# Side-chain replacements in a minibinder against an HTH LytTR-type domain

The target is an HTH LytTR-type domain-containing protein from Bacteroidota.

Target sequence: MNNNCPSHLSIGRKYFYFSQDIMYFEGSINYTFVHLQTGRKDIMAQTIGRVATKTDEGFVRISRKHLVNRQYIRVVHRDYVELLDKSILPIARRRRGNL

Starting binder: SEEEEEKELKFRLWQSASVAVLDLAAKLQGKDDDDDDDDDDGGGIGEELADFVDFSDPDSMTEEDYDAALSFVRKNGLTELVSHLRLLFLIAFA

The two are predicted to dock like this:
Amino acid sequence: MNNNCPSHLSIGRKYFYFSQDIMYFEGSINYTFVHLQTGRKDIMAQTIGRVATKTDEGFVRISRKHLVNRQYIRVVHRDYVELLDKSILPIARRRRGNL
Amino acid sequence: SEEEEEKELKFRLWQSASVAVLDLAAKLQGKDDDDDDDDDDGGGIGEELADFVDFSDPDSMTEEDYDAALSFVRKNGLTELVSHLRLLFLIAFA
Repeated sequence: MNNNCPSHLSIGRKYFYFSQDIMYFEGSINYTFVHLQTGRKDIMAQTIGRVATKTDEGFVRISRKHLVNRQYIRVVHRDYVELLDKSILPIARRRRGNL
Repeated sequence: SEEEEEKELKFRLWQSASVAVLDLAAKLQGKDDDDDDDDDDGGGIGEELADFVDFSDPDSMTEEDYDAALSFVRKNGLTELVSHLRLLFLIAFA
């Protein structure tokens, strides 16, 4: 088998995304923002913890609030990651080993 | 252009109102700002409302969806959400 097919995510009952379109997820108490590579920010009525269970190794949990697509990480620093769009996301101390 | 600015404004208003709905839904369930990473309990009021409302797309809401969402909140004693749902409806059809 090969991995040349586009990866996709089906999250909950309504949300279908191609993994390459997602830069990162940003969680809140009761919902999660999807930050798309186009600059669009979608809202999913699911917690980031639940979203994380539906992603694969292409996404890394760097903090309680951030689940990041590795393909969009430009530079990993000790306390934060920088994304391709120059966004800065902090890394929680307990999660540095995930990178 | 003015048309693009109006679409962007509608989207921002929809997103703001959607956050307010989802925050209130969490409050009514007794959820709080907990630092627990494995607190995914699923099946919350917000997820149930997502059957009727696409919180990412203000142009997807139909009058049927709005009526169904209202019926759901009233049947479940969630009347505090009614004014928030009316705001979503106003944004969608204004």

All structures and binding outcomes here are computed predictions, not measurements.

## Val19 to Leu, Asp33 to Ile, Glu47 to Arg

In the starting binder, Val19 rests against target Tyr31 and Phe33, Asp33 meets target Ile29, and Glu47 forms a salt bridge with target Arg50. Would this mutant bind less well?

Prediction: Yes, less well, with no reliable placement on the target. Arg47 may repel target Arg50, though the other replacements could contribute.

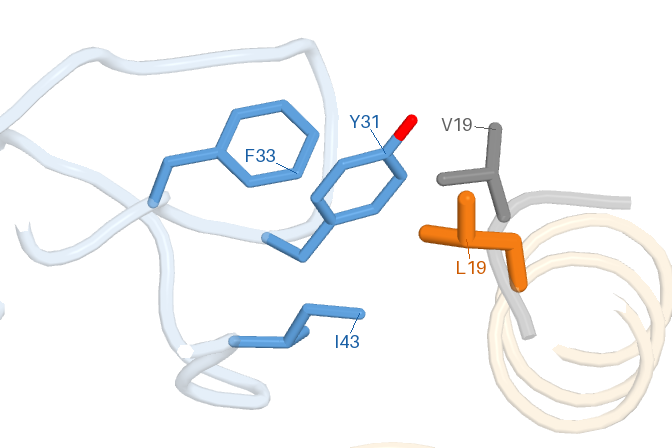
Val19 to Leu, with the old side chain gray, the new one orange, and target Tyr31, Phe33 and Ile43 blue. Dashes in these pictures mark polar contacts in a single prediction; the text counts only contacts that most of the models share.

## Ser18 to Asn, Asp23 to Thr, Ser56 to Lys

Ser18 grazes target Ile43, and Asp23 target Tyr31. Loop residue Ser56 touches target Asp42 and hydrogen-bonds to target Arg40 and Ile43. Claim: this mutant beats the starting binder. Agree or disagree?

Prediction: Disagree; it binds worse. Its position is uncertain, but lysine may be too long to reproduce serine's bond to the target backbone.

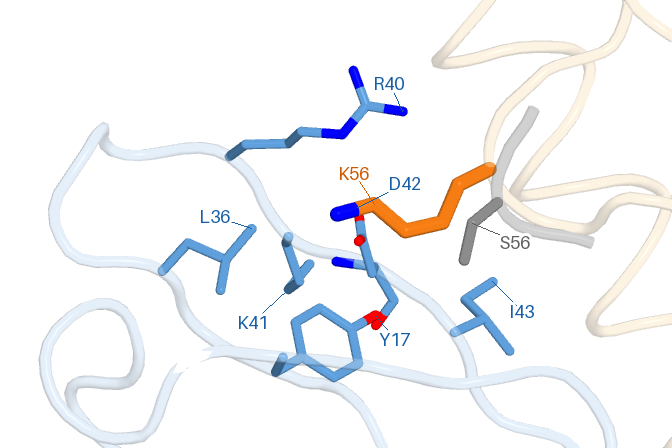
Ser56 to Lys, overlaid on the earlier pose near target Arg40, Asp42 and Ile43.

## Leu22 to Phe, Ala25 to Ile, Asp34 to Glu

Leu22, in helix 1, lies against target Tyr31, and its backbone bonds to target Asn30. Ala25 brushes target Asn30, and Asp34 target Arg64. What would you expect from these replacements?

Prediction: Expect much stronger binding. This mutant becomes the working design. Phe22 keeps leucine's contacts and also presses on target Asn30 and Ala45, while Ile25 stays marginal and Glu34 has no lasting partner. Glu47 gains bonds to target Arg13 and Gln46, although Ala26 and Phe55 each lose a contact. The broad aromatic ring probably covers this surface better, but its contribution is not isolated.

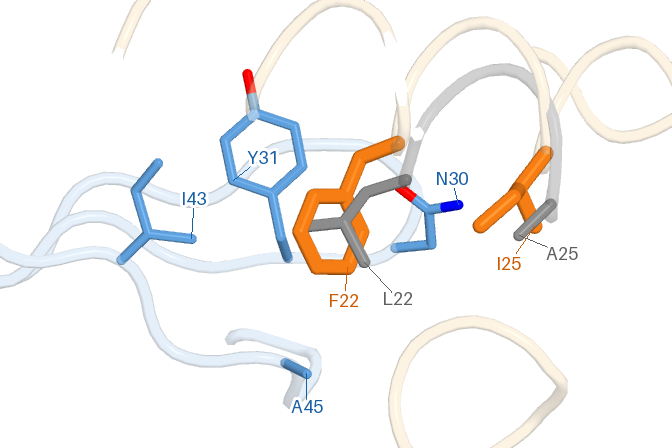
Leu22 to Phe and Ala25 to Ile, with target Asn30, Tyr31, Ile43 and Ala45.

## Asp37 to Glu, Ser56 to Asn

Asp37 has no regular partner, and Ser56 holds the target strand at Arg40, Asp42 and Ile43. Before I order this mutant, does it bind better or worse than the working design?

Prediction: Better, and both replacements carry forward. Glu37 forms a salt bridge with target Lys65. Asn56 retains serine's contacts, adds a hydrogen bond to target Tyr15, and nestles against target Tyr15 and Ile43. Slightly longer reach with similar chemistry may help at either position.

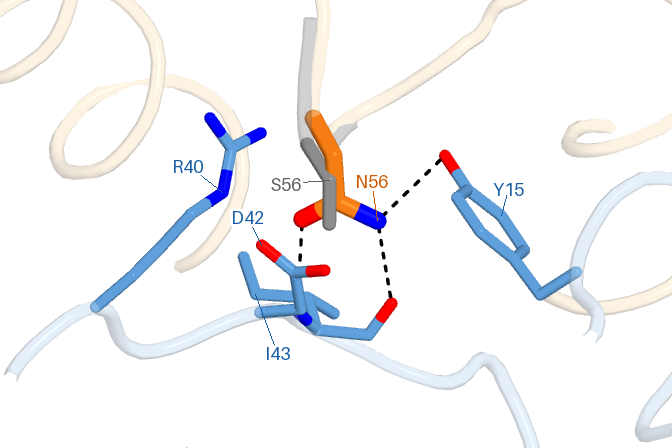
Ser56 to Asn, with target Tyr15, Arg40, Asp42 and Ile43.

## Glu2 to Leu, Asp33 to Glu, Gly46 to Thr

Glu2 makes no lasting contact, Asp33 now only skims target Ile29, and Gly46 grazes target Ala45. I need a binder at least as good as the working design. Does this mutant clear that bar?

Prediction: Yes, it roughly matches it, but is not kept. Thr46 hydrogen-bonds to the backbone of target Asn30. Phe22 loses its packing there and Gln15 loses target Ile43, perhaps cancelling the gain.

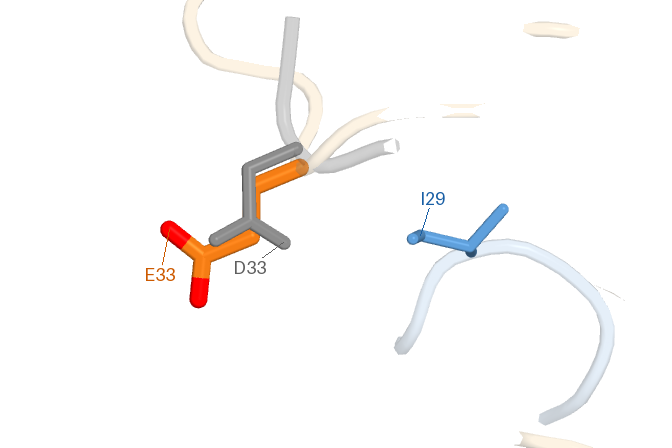
Asp33 to Glu beside target Ile29.

## Val19 to Ala, Asp38 to Gln, Val53 to Ala

Val19 sits against target Tyr31 and Phe33, Asp38 pairs with target Arg61, and Val53 brushes target Lys14. Would this mutant bind less well than the working design?

Prediction: Yes, far less well, and no dependable complex emerges. Alanine may be too small to cover the two aromatic rings, and neutral Gln38 cannot form a salt bridge.

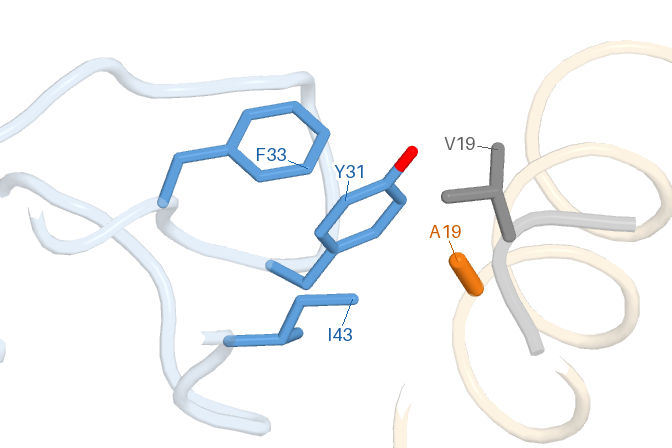
Val19 to Ala, with target Tyr31, Phe33 and Ile43.

## Phe22 to His, Glu47 to Leu

Phe22 spans target Asn30, Tyr31, Ile43 and Ala45. Glu47, in helix 2, bonds to target Gln46 and Arg50. Claim: this mutant improves on the working design. Agree or disagree?

Prediction: Disagree; it binds far worse. His22 keeps a backbone bond but packs against only target Tyr31 and Ile43, while Leu47 loses both polar interactions. Gln15 and Val19 also lose packing. The smaller, more polar ring and the missing charge could both matter.

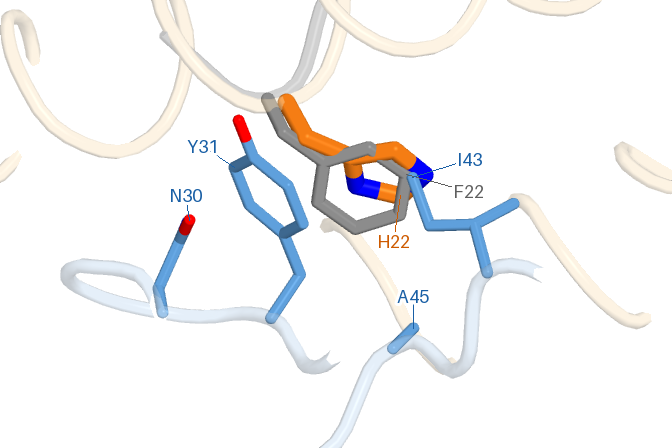
Phe22 to His, with target Asn30, Tyr31, Ile43 and Ala45.

## Ser18 to Lys, Asp39 to Asn, Phe55 to Ala

Ser18 and Phe55 lightly touch target Ile43, and the Asp39 backbone bonds to target Thr47. What would you expect of this mutant?

Prediction: Expect much weaker binding than the working design. No trustworthy contacts are available to explain it. Lys18 may crowd the interface, or removing the Phe55 ring may loosen the binder's own fold.

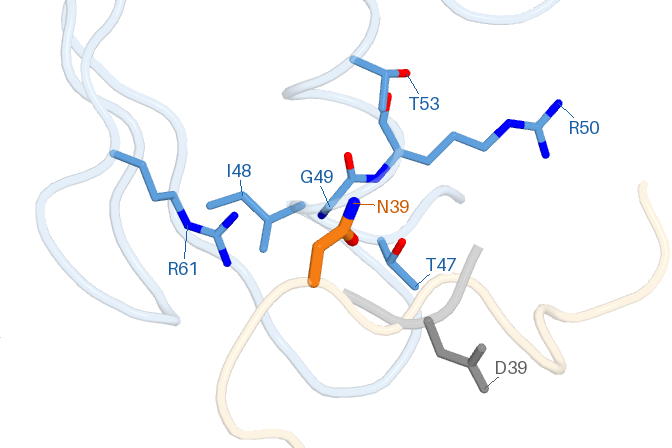
Asp39 to Asn, overlaid on the earlier pose near target Thr47, Arg50 and Arg61.

## Glu37 to Lys, Val53 to Gly, Asn56 to Arg

Glu37 pairs with target Lys65, Val53 skims target Lys14, and Asn56 hydrogen-bonds to target Tyr15, Arg40 and Ile43. If I order this mutant, does it bind better or worse than the working design?

Prediction: Worse; binding drops sharply. The binder shifts, Lys37 and Gly53 lack steady partners, and Arg56 only leans on target Tyr15. Asp51 loses target Arg13, though Asp23 and Asp39 find new bonds. Arginine probably cannot fit where the compact amide does.

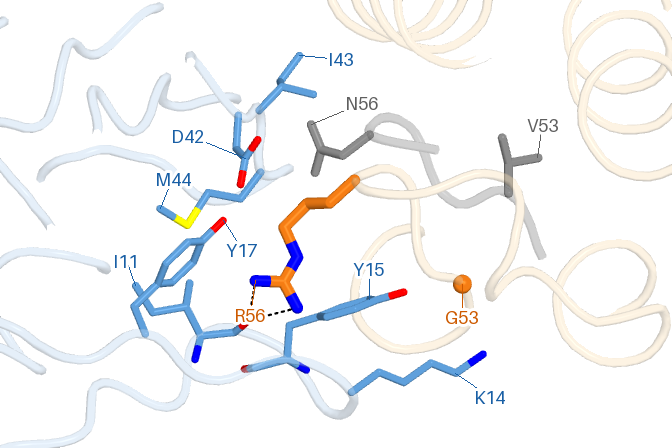
Asn56 to Arg and Val53 to Gly, with target Lys14, Tyr15, Asp42 and Ile43.

## Glu37 to Arg, Asp38 to Ala, Asp40 to Asn

These three loop acids form salt bridges with target Lys65, Arg61 and Arg50, respectively. Is this mutant at least as good as the working design?

Prediction: Yes, about equal, though it is not adopted. All three bridges disappear, but Asp33 picks up target Lys65 and Asp39 picks up target Arg61. Neighbouring acids in this loop seem able to stand in for one another.

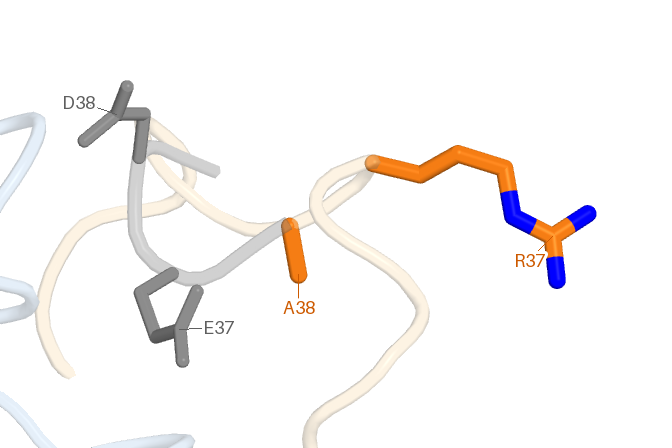
Asp38 to Ala and Glu37 to Arg, with the old binder overlaid on the new pose.

## Phe22 to Ile, Asp38 to Glu

Phe22 covers target Asn30, Tyr31, Ile43 and Ala45, while Asp38 pairs with target Arg61. Would this mutant bind less well than the working design?

Prediction: Yes, far less well. Ile22 retains only target Tyr31, Glu38 has no steady partner, and Val19 loses target Phe33. Since the previous mutant tolerates losing Asp38, the likelier cause is exchanging a flat ring for a shorter, branched side chain.

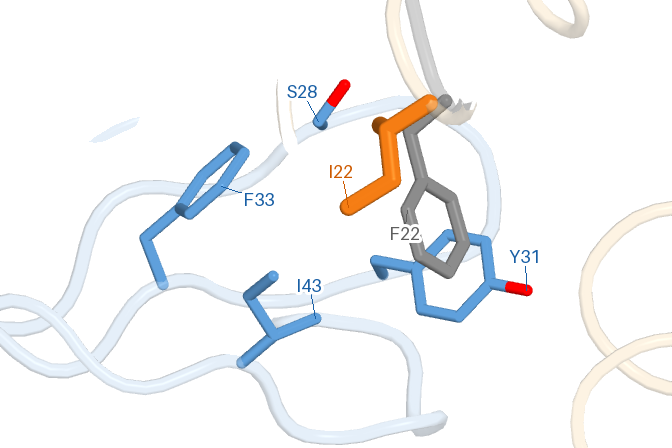
Phe22 to Ile near target Tyr31, Phe33 and Ile43, with the old binder overlaid on the new pose.

## Gly46 to Thr, Phe93 to Gln

Gly46 grazes target Ala45, and Phe93, in helix 4, has no lasting target contact. Claim: this mutant outperforms the working design. Agree or disagree?

Prediction: Disagree; it is about equal and is not kept. Again Thr46 bonds to the backbone of target Asn30 while Phe22 loses its packing there, suggesting an even trade.

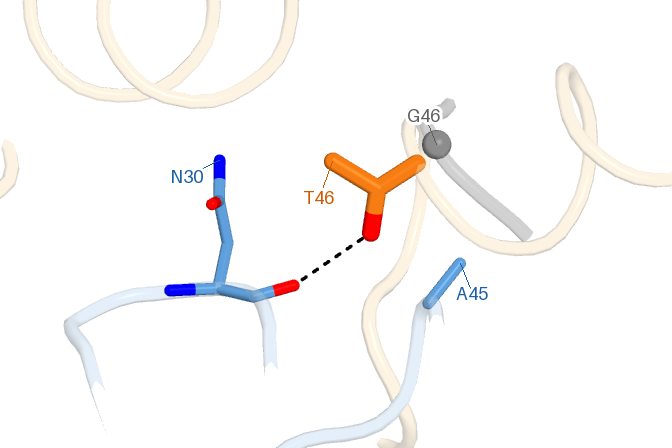
Gly46 to Thr, with target Asn30 and Ala45.

## Ile25 to Leu, Glu47 to Gln, Phe55 to His

Ile25 brushes target Asn30, Glu47 bonds to target Gln46 and Arg50, and Phe55 skims target Ile43. What would you expect if the working design took these replacements?

Prediction: Expect far weaker binding, with no well-defined bound arrangement. Glutamine keeps glutamate's shape but lacks the charge that attracts target Arg50. That may account for the drop, although a more polar ring at position 55 could too.

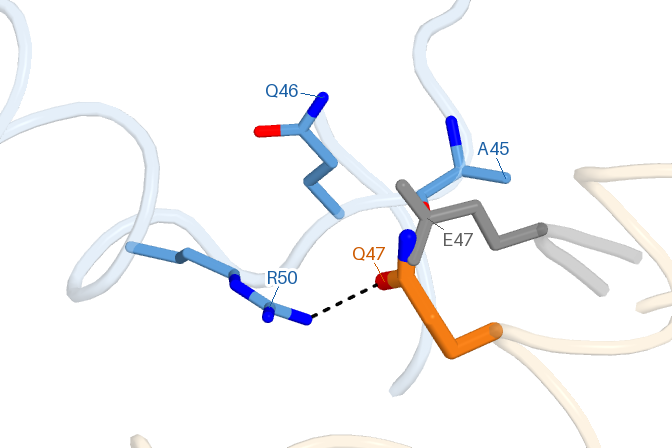
Glu47 to Gln, with target Ala45, Gln46 and Arg50.

## Gly43 to Leu, His84 to Asn

Loop residue Gly43 just reaches target Arg50, and His84, in helix 4, has no regular target partner. If ordered, would this mutant bind better or worse than the working design?

Prediction: Neither; it is about the same, and the working design stands. Neither new residue engages the target steadily, which probably explains the tolerance.

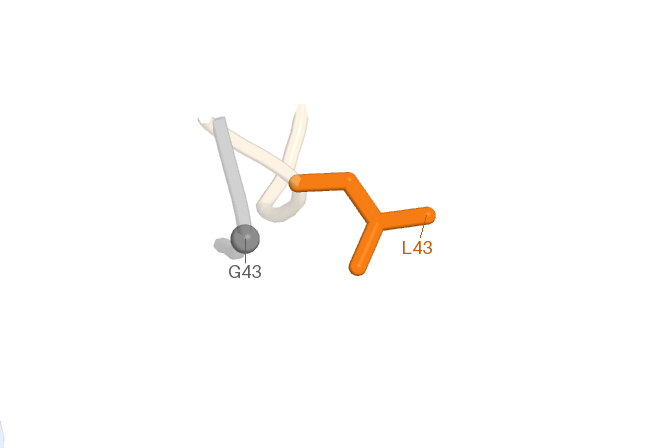
Gly43 to Leu in the binder.

## Gln15 to Asn, Asp23 to Tyr

In helix 1, Gln15 hydrogen-bonds to the backbone of target Lys41 and rests on target Ile43, while Asp23 grazes target Tyr31. I need to match the working design. Does this mutant clear that bar?

Prediction: No, it falls far short. Asn15 loses the hydrogen bond and only brushes target Phe33, Lys41 and Ile43, and Tyr23 finds no steady partner. Asparagine, one carbon shorter, probably cannot reach the strand, though Tyr23 may share responsibility.

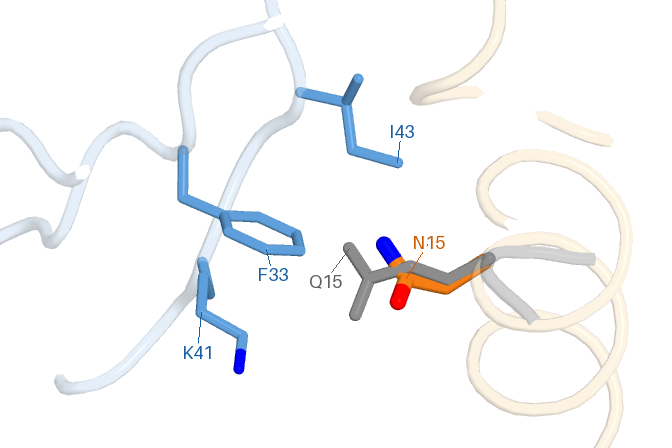
Gln15 to Asn, with target Phe33, Lys41 and Ile43.

## Lys31 to Arg, Val53 to Ile, Asn56 to Ile

Lys31 lies against target Ile29, Val53 brushes target Lys14, and Asn56 engages target Tyr15, Arg40, Asp42 and Ile43. Would this mutant bind less well than the working design?

Prediction: Yes, much less well, and it cannot be placed reliably. Ile56 is the leading suspect, since its side chain cannot hydrogen-bond and the other replacements are conservative.

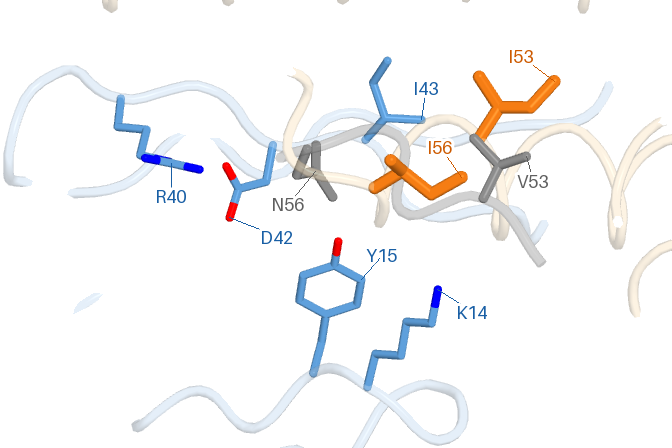
Asn56 to Ile and Val53 to Ile, overlaid on the earlier pose near target Lys14, Tyr15, Asp42 and Ile43.

## What does this target want from a binder?

The best design carries Leu22 to Phe, Ala25 to Ile, Asp34 to Glu, Asp37 to Glu and Ser56 to Asn. It is predicted to bind far better than the start, with a confidently modelled interface.

Final binder: SEEEEEKELKFRLWQSASVAVFDLIAKLQGKDDEDDEDDDDGGGIGEELADFVDFNDPDSMTEEDYDAALSFVRKNGLTELVSHLRLLFLIAFA

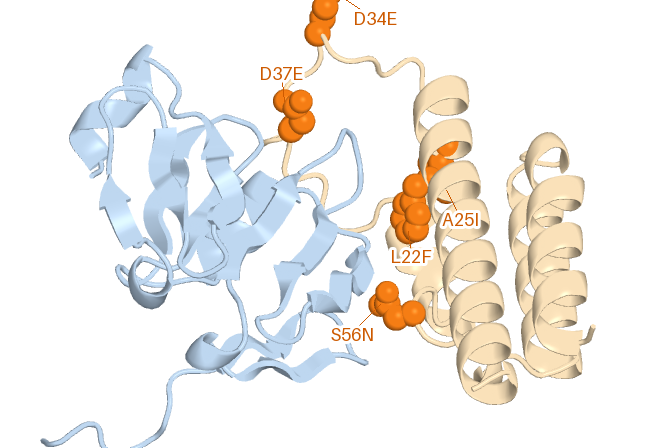
The final complex, with the target pale blue, the binder pale orange and the replaced side chains as orange spheres.

The predictions favor a first helix that covers target Tyr31, Phe33 and Ile43, using phenylalanine at binder position 22, valine at 19 and a glutamine at 15 long enough to reach the target backbone. They also favor a compact hydrogen-bonding residue at 56, asparagine in the best design, and a negative charge at 47 facing target Arg50. Acids in the binder's loop complement target Arg61 and Lys65, but their exact positions appear flexible.

Because the replacements come in groups, individual effects remain inferences. Still, the predictions argue against histidine or isoleucine at 22, resizing Val19, shortening Gln15, removing the charge at 47, and long basic or hydrophobic side chains at 56.